# Tuning a nanobody against Legionella PraB

The target is PraB, the protein activator of alkane oxidation from Legionella, possibly just one domain of it. The binder is a 119-residue nanobody.

Target sequence: MLKKMIMATLCMINLSAYANEDLSCTVEVAVATPPVQFNQNVAFNVTNEFGLSKSLTMFGGKTPQFIDRLPCSPAPLTISATVYSIPTLFQGPAIGQCVLKAGPVILNGSGNSVSVVFPYDFNCPF

Starting nanobody: QVQLVESGGGLVQAGGSLRLSCAASGSIFSKNSMGWYRQAPGKQRELVAAILILGTTIYADSVKGRFTISRDNAKNTVYLQMNSLKPGDTAVYYCNLNYLSDGTLGNYWGQGTQVTVSS

Modelled complex:
């Protein structure tokens, strides 16, 4: 009985150590409409060097949204915005990709967040 | 679970001022964003101003320098001070509140308050 309880306790401690990935971090994303138009959308993408890729697409006129369940870690997050015009039935080409003026973002503390506003926080080559 | 009540709208002469208020009540998560949107007849609703979850303010270009958003967190109230009003500011103004808590999204709208700016 005591060995079983010790083994269960160690497994729970080890599972917590293995699952020490805290997914409580978020990116709040907003589009300013205007100048974003109602017939455009903005695809925000959050990536890191370990294969994280989460995205959220916002049409012009949407209120702030959240990209949630991001790992809280020292690994920098790259935040990009891709702008699309949607005038046709077929997938329209991207107008362009913009990068965050501030560069990569670190969300290391539990429950940490950042807010980014398209276009104001982004450098767009177009 | 959240209710938003706008007040302070009305009829005003061009060049005049109004102050809108929006009181939030109910189960309000402390990390939230609040903002003002407006919709004129026959137009789509557009952003006027917002305070994001970290306190950053955003403004539509058409209102910068004339409108100021502020909030009183103790009262769960957001304000829009509108100065140098123009006929093009005539619209219904809506208050919005957004939050994300433990994977639960909240997005709430007020009923709107009419602002009419006469020449």

The site spans target strands carrying Glu28, Phe66 and Ser113 to Ser115, and loops carrying Thr63, Pro64 and Asp68. Numbering runs sequentially along each chain rather than following an antibody scheme.

All structures are computed, and so is every verdict on whether a mutation strengthens, weakens or preserves binding. Each variant is built on and compared with the parent, the best design so far.

## Leu52 to Phe

Changing CDR2 Leu52 to Phe gives a variant that badly underperforms in silico. Leucine nestles against target Glu28, Pro64 and Ser115, whereas the variant cannot be placed reliably. The rigid ring may be too bulky for that space.

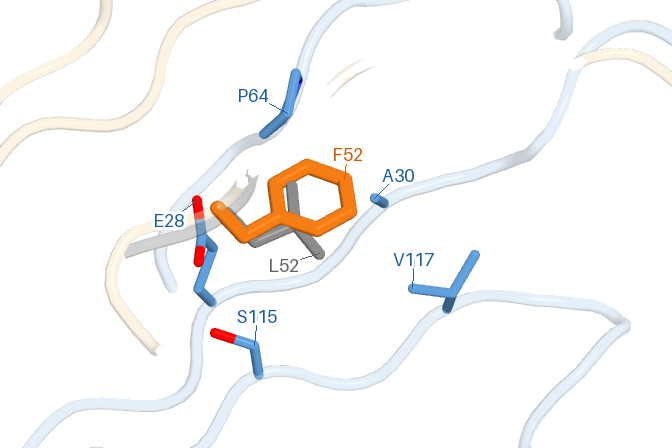
Leu52 to Phe overlaid on the parent's pose, with the old side chain gray, the new one orange, and target residues including Glu28, Pro64 and Ser115 blue. In every panel, a dashed line is a polar contact in that particular model; the text counts only contacts that most of the models share.

## Asn98 to Tyr and Tyr99 to Thr

With Asn98 to Tyr and Tyr99 to Thr in CDR3, the nanobody underperforms by a wide margin. Both original residues graze target Phe66, and Asn98 also brushes Thr63 and Pro64. The variant has no dependable pose, and these light contacts do not explain why.

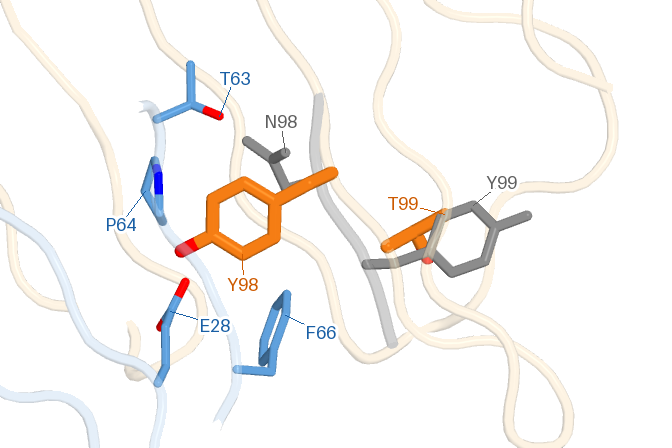
Asn98 to Tyr and Tyr99 to Thr overlaid on the parent's pose near target Thr63, Pro64 and Phe66.

## Leu100 to Val and Leu105 to Phe

Pairing Leu100 to Val with Leu105 to Phe in CDR3 outperforms the parent in silico. The shorter valine keeps leucine's packing on target Phe66 and Asp68. Leu105 only skims Phe66, and its replacement makes no lasting contact.

The gains appear nearby: binder Asn98 packs against Phe66, the Gly103 backbone hydrogen-bonds to Asp68, and Asn107 hydrogen-bonds to target Thr63. The loop seems to settle more closely, though neither mutation can be credited alone. Both carry forward.

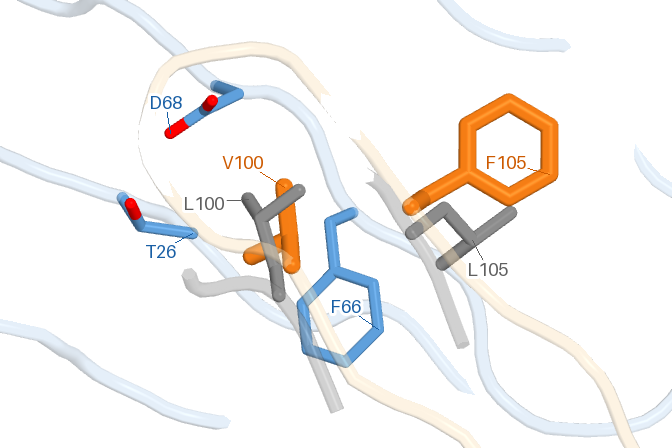
Leu100 to Val and Leu105 to Phe with target Thr26, Phe66 and Asp68.

## Tyr99 to Gln and Asn107 to Gly

Tyr99 to Gln plus Asn107 to Gly, both in CDR3, underperforms severely. Tyr99 hardly reaches target Phe66, but Asn107 hydrogen-bonds to Thr63, which glycine has no side chain to do. That loss or a looser loop could explain the uncertain pose.

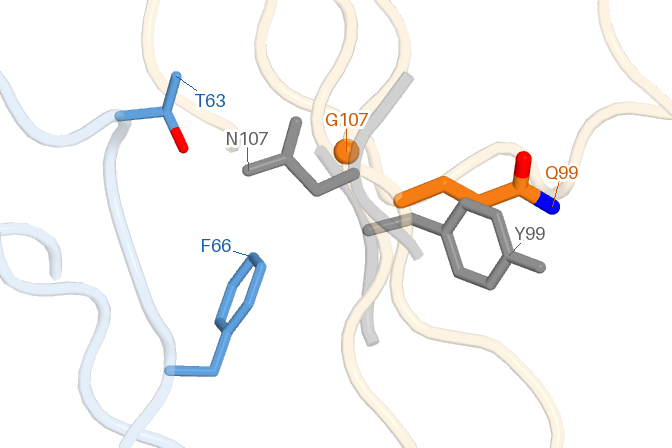
Tyr99 to Gln and Asn107 to Gly near target Thr63 and Phe66.

## Leu54 to Glu

Replacing CDR2 Leu54 with Glu makes the design underperform heavily. Leucine rests on target Val114, and glutamate touches both Val114 and Ser113. Wider contact is not enough, perhaps because a carboxylate gives up water there without finding a charged partner.

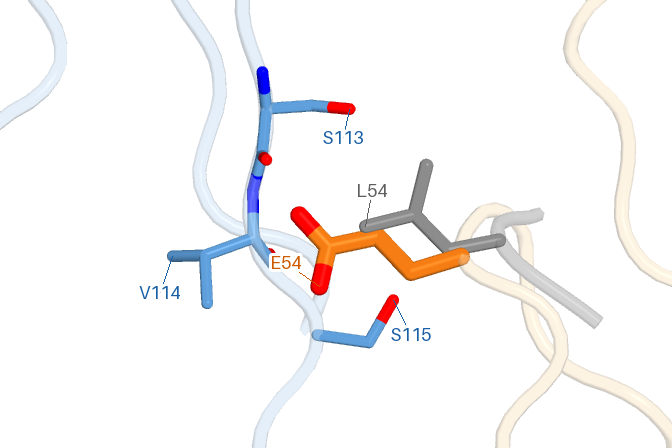
Leu54 to Glu beside target Ser113, Val114 and Ser115.

## Leu54 to Pro

Leu54 to Pro also falls far short of the parent in silico. Leucine's packing on target Val114 gives way to an unresolved binding mode. Proline restricts the backbone and lacks an amide hydrogen, so it may distort CDR2.

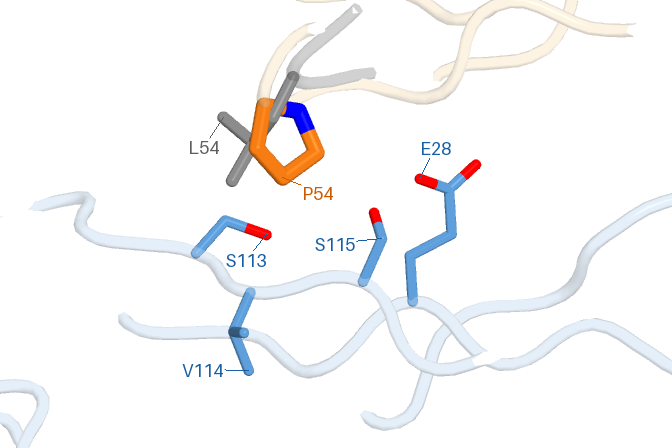
Leu54 to Pro near target Glu28 and Ser113 to Ser115.

## Gly103 to Ser

When CDR3 Gly103 becomes Ser, the variant underperforms sharply. The glycine backbone hydrogen-bonds to target Asp68, while the serine version finds no convincing pose. That bond may need a backbone shape that glycine adopts most easily.

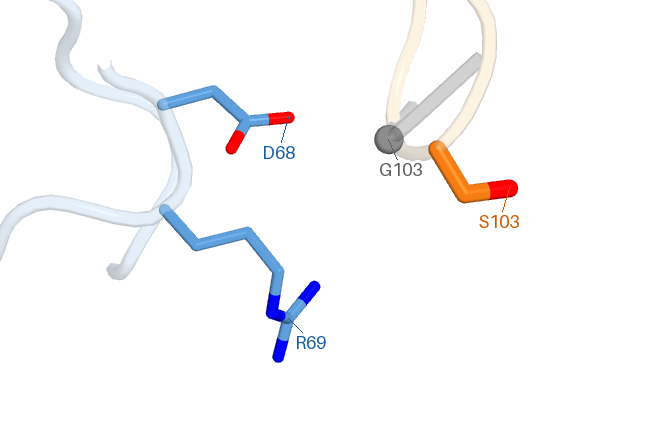
Gly103 to Ser near target Asp68 and Arg69.

## Ser33 to Asp

Mutating CDR1 Ser33 to Asp leaves the design far behind its parent in silico. Serine hydrogen-bonds to target Glu28. Aspartate would swap that donor for a repelling negative charge, a plausible reason why the complex is no longer well defined.

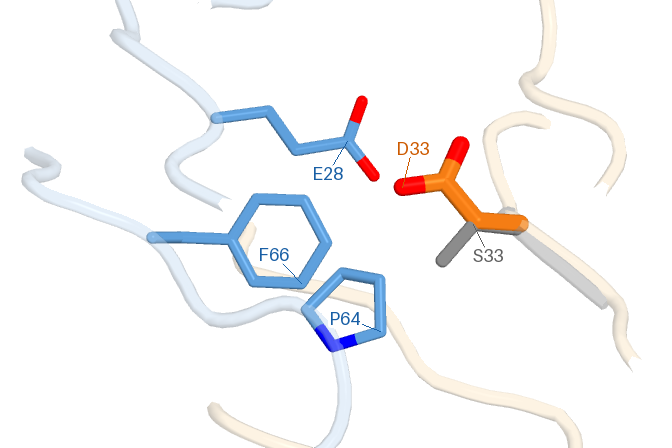
Ser33 to Asp overlaid on the parent's pose near target Glu28, Pro64 and Phe66.

## Ser33 to Gly

Ser33 to Gly likewise underperforms by a long way. Glycine brings neither charge nor bulk, yet the pose is again uncertain. Both replacements lack the hydroxyl that bonds to target Glu28, suggesting that this bond itself matters.

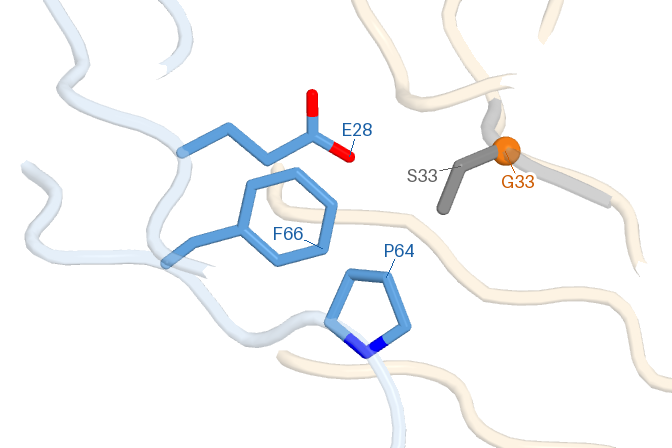
Ser33 to Gly overlaid on the parent's pose near target Glu28, Pro64 and Phe66.

## Leu54 to Phe and Ile58 to Leu

The CDR2 combination of Leu54 to Phe and Ile58 to Leu greatly underperforms. In the parent, Leu54 lies against target Val114, and Ile58 against Val117 and Tyr120. No trustworthy pose emerges although both sites stay hydrophobic, so shape may be the obstacle at either one.

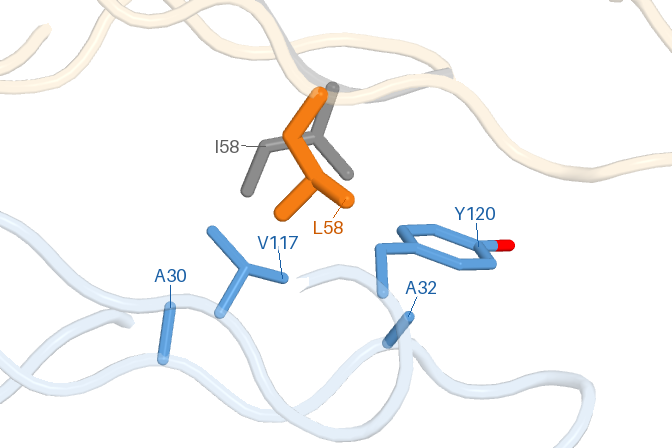
Ile58 to Leu near target Ala30, Ala32, Val117 and Tyr120.

## Ile53 to Thr and Val100 to Pro

Ile53 to Thr in CDR2, with Val100 to Pro in CDR3, underperforms drastically. Threonine keeps isoleucine's backbone bond to target Glu28 and its packing on Glu28 and Phe66, and adds a hydrogen bond to Glu28. Proline retains valine's contact with Phe66 but loses Asp68.

Elsewhere, binder Leu54 gains packing on target Ser113, and Asn98 trades its hydrogen bond to Thr63 for one to the Pro64 backbone. Binder Lys31 loses a bond to Ser113, and Ser33 its bond to Glu28. The new bonds appear not to repay those displaced.

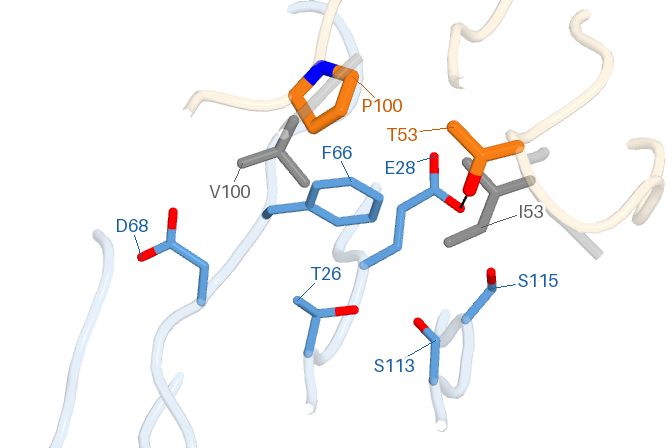
Ile53 to Thr and Val100 to Pro with target Glu28, Phe66, Asp68 and Ser113.

## Tyr59 to Thr and Asn98 to Asp

A variant carrying Tyr59 to Thr in CDR2 and Asn98 to Asp in CDR3 underperforms by a large margin. Tyr59 merely brushes target Tyr120, while Asn98 hydrogen-bonds to Thr63 and packs on Phe66. Aspartate replaces an amide donor with a charge, which could unsettle the pose, although Thr59 may contribute.

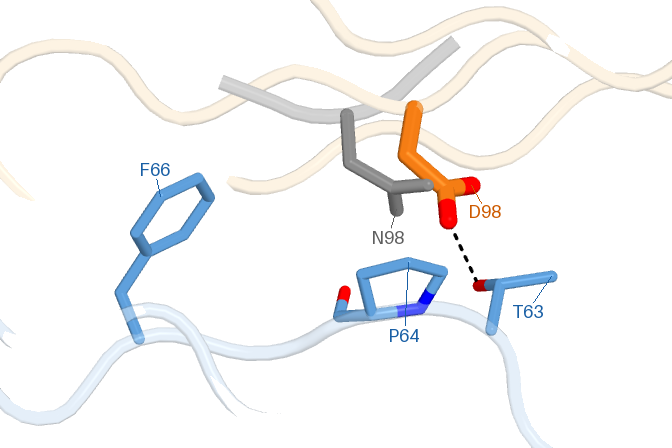
Asn98 to Asp near target Thr63, Pro64 and Phe66.

## Leu54 to Phe and Asn98 to Ser

Combining Leu54 to Phe with Asn98 to Ser again underperforms badly, with no reliable placement. The ring may crowd target Val114, where leucine fits, and serine may be too short to reach Thr63 and Phe66 as asparagine does. The two effects cannot be separated.

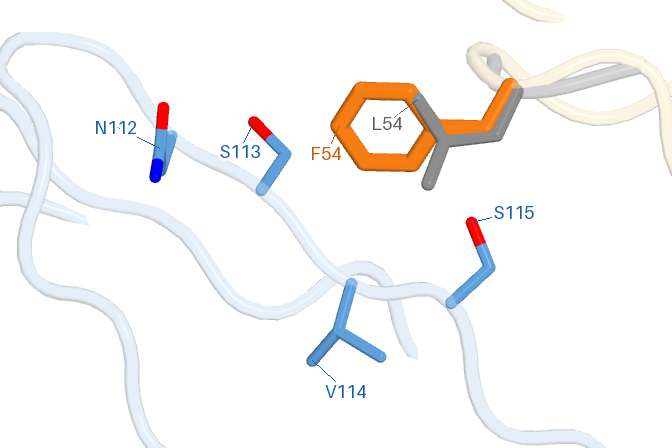
Leu54 to Phe overlaid on the parent's pose near target Asn112 to Ser115.

## Tyr99 to Asn and Asp102 to Glu

The CDR3 mutations Tyr99 to Asn and Asp102 to Glu together underperform steeply. The original residues make only glancing contact with target Phe66 and Asp68, respectively, which does not account for the doubtful pose. Every variant lacking Tyr99 has struggled, hinting that it supports the loop, but each carries a second mutation.

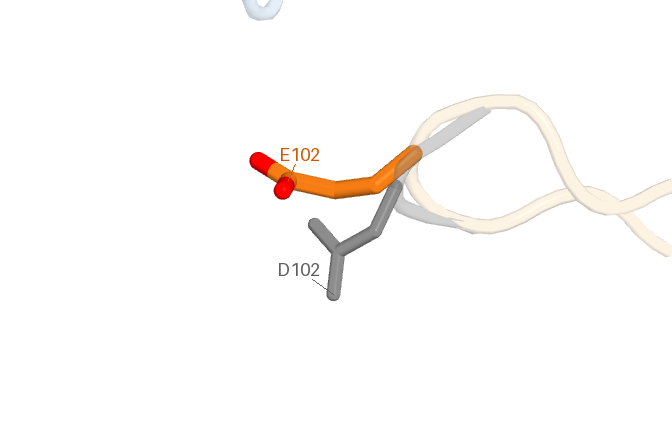
Asp102 to Glu, with no target residue close enough to be drawn.

## Ile53 to Leu

Switching CDR2 Ile53 to Leu outperforms the parent in silico. Leucine preserves the backbone bond to target Glu28 and the packing on Glu28 and Phe66.

Binder Lys31 exchanges its bond to target Ser113 for bonds to Thr26 and the Ser24 backbone, and Asp102 forms a salt bridge with target Arg69. Moving the side chain's branch point outward may let the neighboring loops seat better. Leu53 joins the parent.

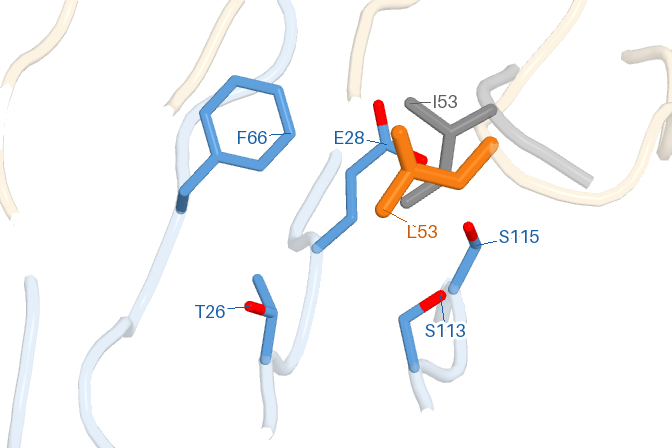
Ile53 to Leu with target Thr26, Glu28, Phe66, Ser113 and Ser115.

## Leu53 to Tyr and Asn98 to Phe

Leu53 to Tyr together with Asn98 to Phe strongly underperforms. Both parent residues lean on target Phe66, with Leu53 also engaging Glu28 and Asn98 bonding to Thr63. The new rings may overcrowd this patch, and phenylalanine cannot make asparagine's hydrogen bond. The pose is left in doubt.

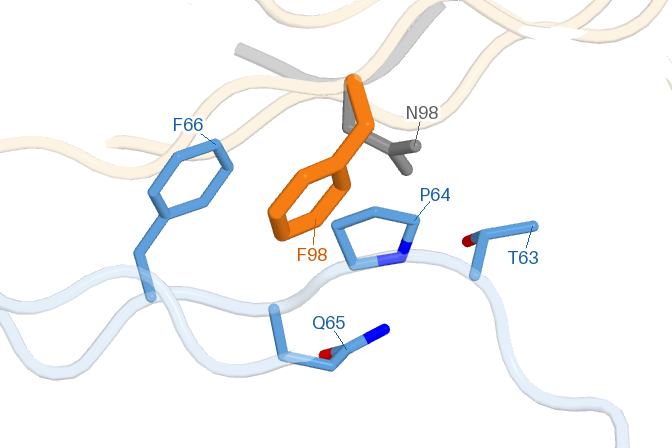
Asn98 to Phe overlaid on the parent's pose near target Thr63 to Phe66.

## Lys31 to Leu and Leu53 to Arg

With Lys31 to Leu in CDR1 and Leu53 to Arg in CDR2, the design underperforms dramatically. Lysine packs on target Thr26 and Gly111 and hydrogen-bonds to Thr26 and the Ser24 and Gly111 backbones, a polar role leucine cannot fill. Arginine might pair with Glu28 but may be too long for the space beside Phe66. No credible pose results.

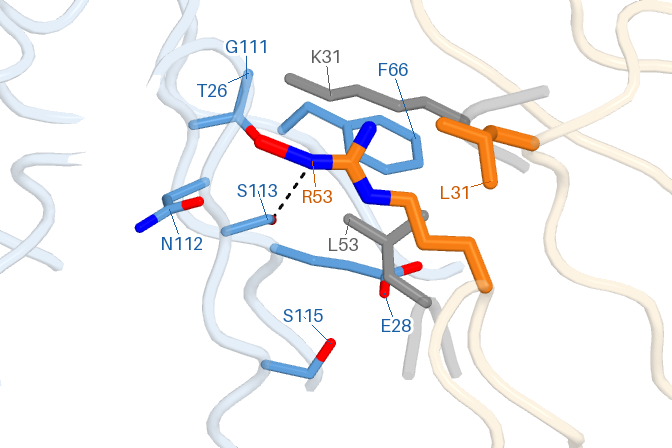
Lys31 to Leu and Leu53 to Arg near target Thr26, Glu28, Phe66 and Gly111.

## Leu54 to Thr and Phe105 to Asn

Leu54 to Thr in CDR2, alongside Phe105 to Asn in CDR3, outperforms the parent in silico. By now Leu54 only grazes target Ser113. Threonine packs along Ser113, Val114 and Ser115, and hydrogen-bonds to Ser115 through both backbone and side chain. Phe105 has come to rest on target Phe66; asparagine keeps that contact, adds Gln65 and bonds to the Phe66 backbone.

Binder Lys31 gains a salt bridge with target Asp68, Leu53 shifts its packing from Glu28 to Ser113, and Asn98 leaves Phe66. Compact polar side chains seem to suit these strands, though their separate contributions are unknown. Both mutations are kept.

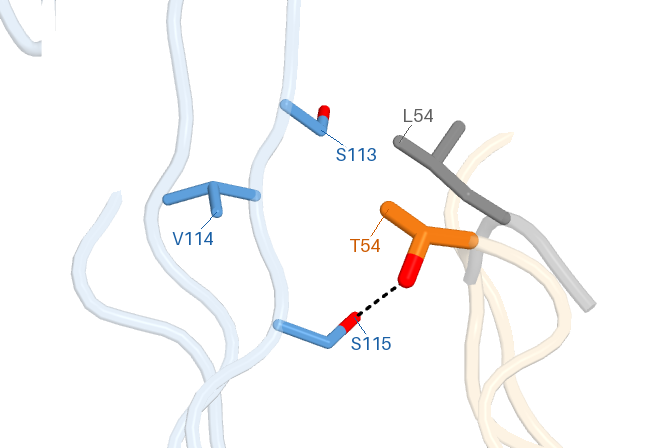
Leu54 to Thr beside target Ser113, Val114 and Ser115.

## The resulting design

The best design overall carries Ile53 to Leu, Leu54 to Thr, Leu100 to Val and Leu105 to Asn. It far outperforms the starting nanobody in silico, with a confidently modelled interface.

Final sequence: QVQLVESGGGLVQAGGSLRLSCAASGSIFSKNSMGWYRQAPGKQRELVAAILLTGTTIYADSVKGRFTISRDNAKNTVYLQMNSLKPGDTAVYYCNLNYVSDGTNGNYWGQGTQVTVSS

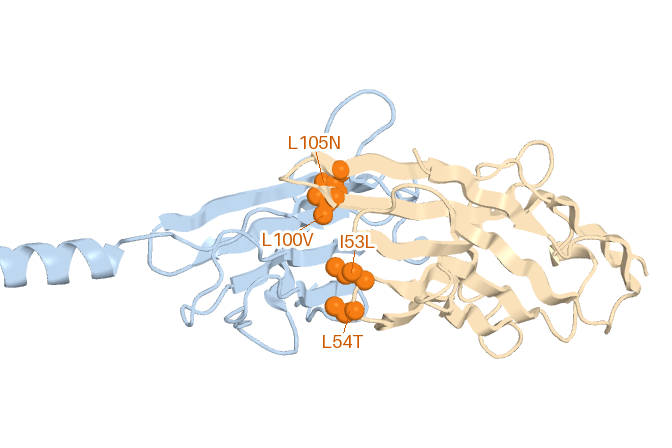
The final complex, with the target pale blue, the binder pale orange and side chains that differ from the start as orange spheres.

## What PraB wants from a binder

Around target Glu28 and Phe66, the predictions favor a small hydrogen-bond donor at binder position 33 and moderately sized aliphatic residues: Leu52, Leu53 and Val100. Along the adjoining strands they favor compact, neutral polar residues, with Thr54 bonding to target Ser115 and Asn105 to the Phe66 backbone.

The preferred design also keeps binder Lys31 reaching target Thr26 and Asp68, Asp102 paired with Arg69, and Gly103 bonded to Asp68. Binder Asn98 bonds to target Thr63, which Tyr37, Asn96 and Trp109 pack against, while Ile58 covers target Val117.

The predictions disfavor Phe at binder position 52, Asp or Gly at 33, Glu or Pro at 54, and Ser at 103. Aromatics at 53, 54 or 98 and replacements of Tyr99 also fare poorly, though only tested in pairs. Above all, they favor mutations that preserve the surrounding hydrogen-bond network, since an added contact can still accompany weaker predicted binding.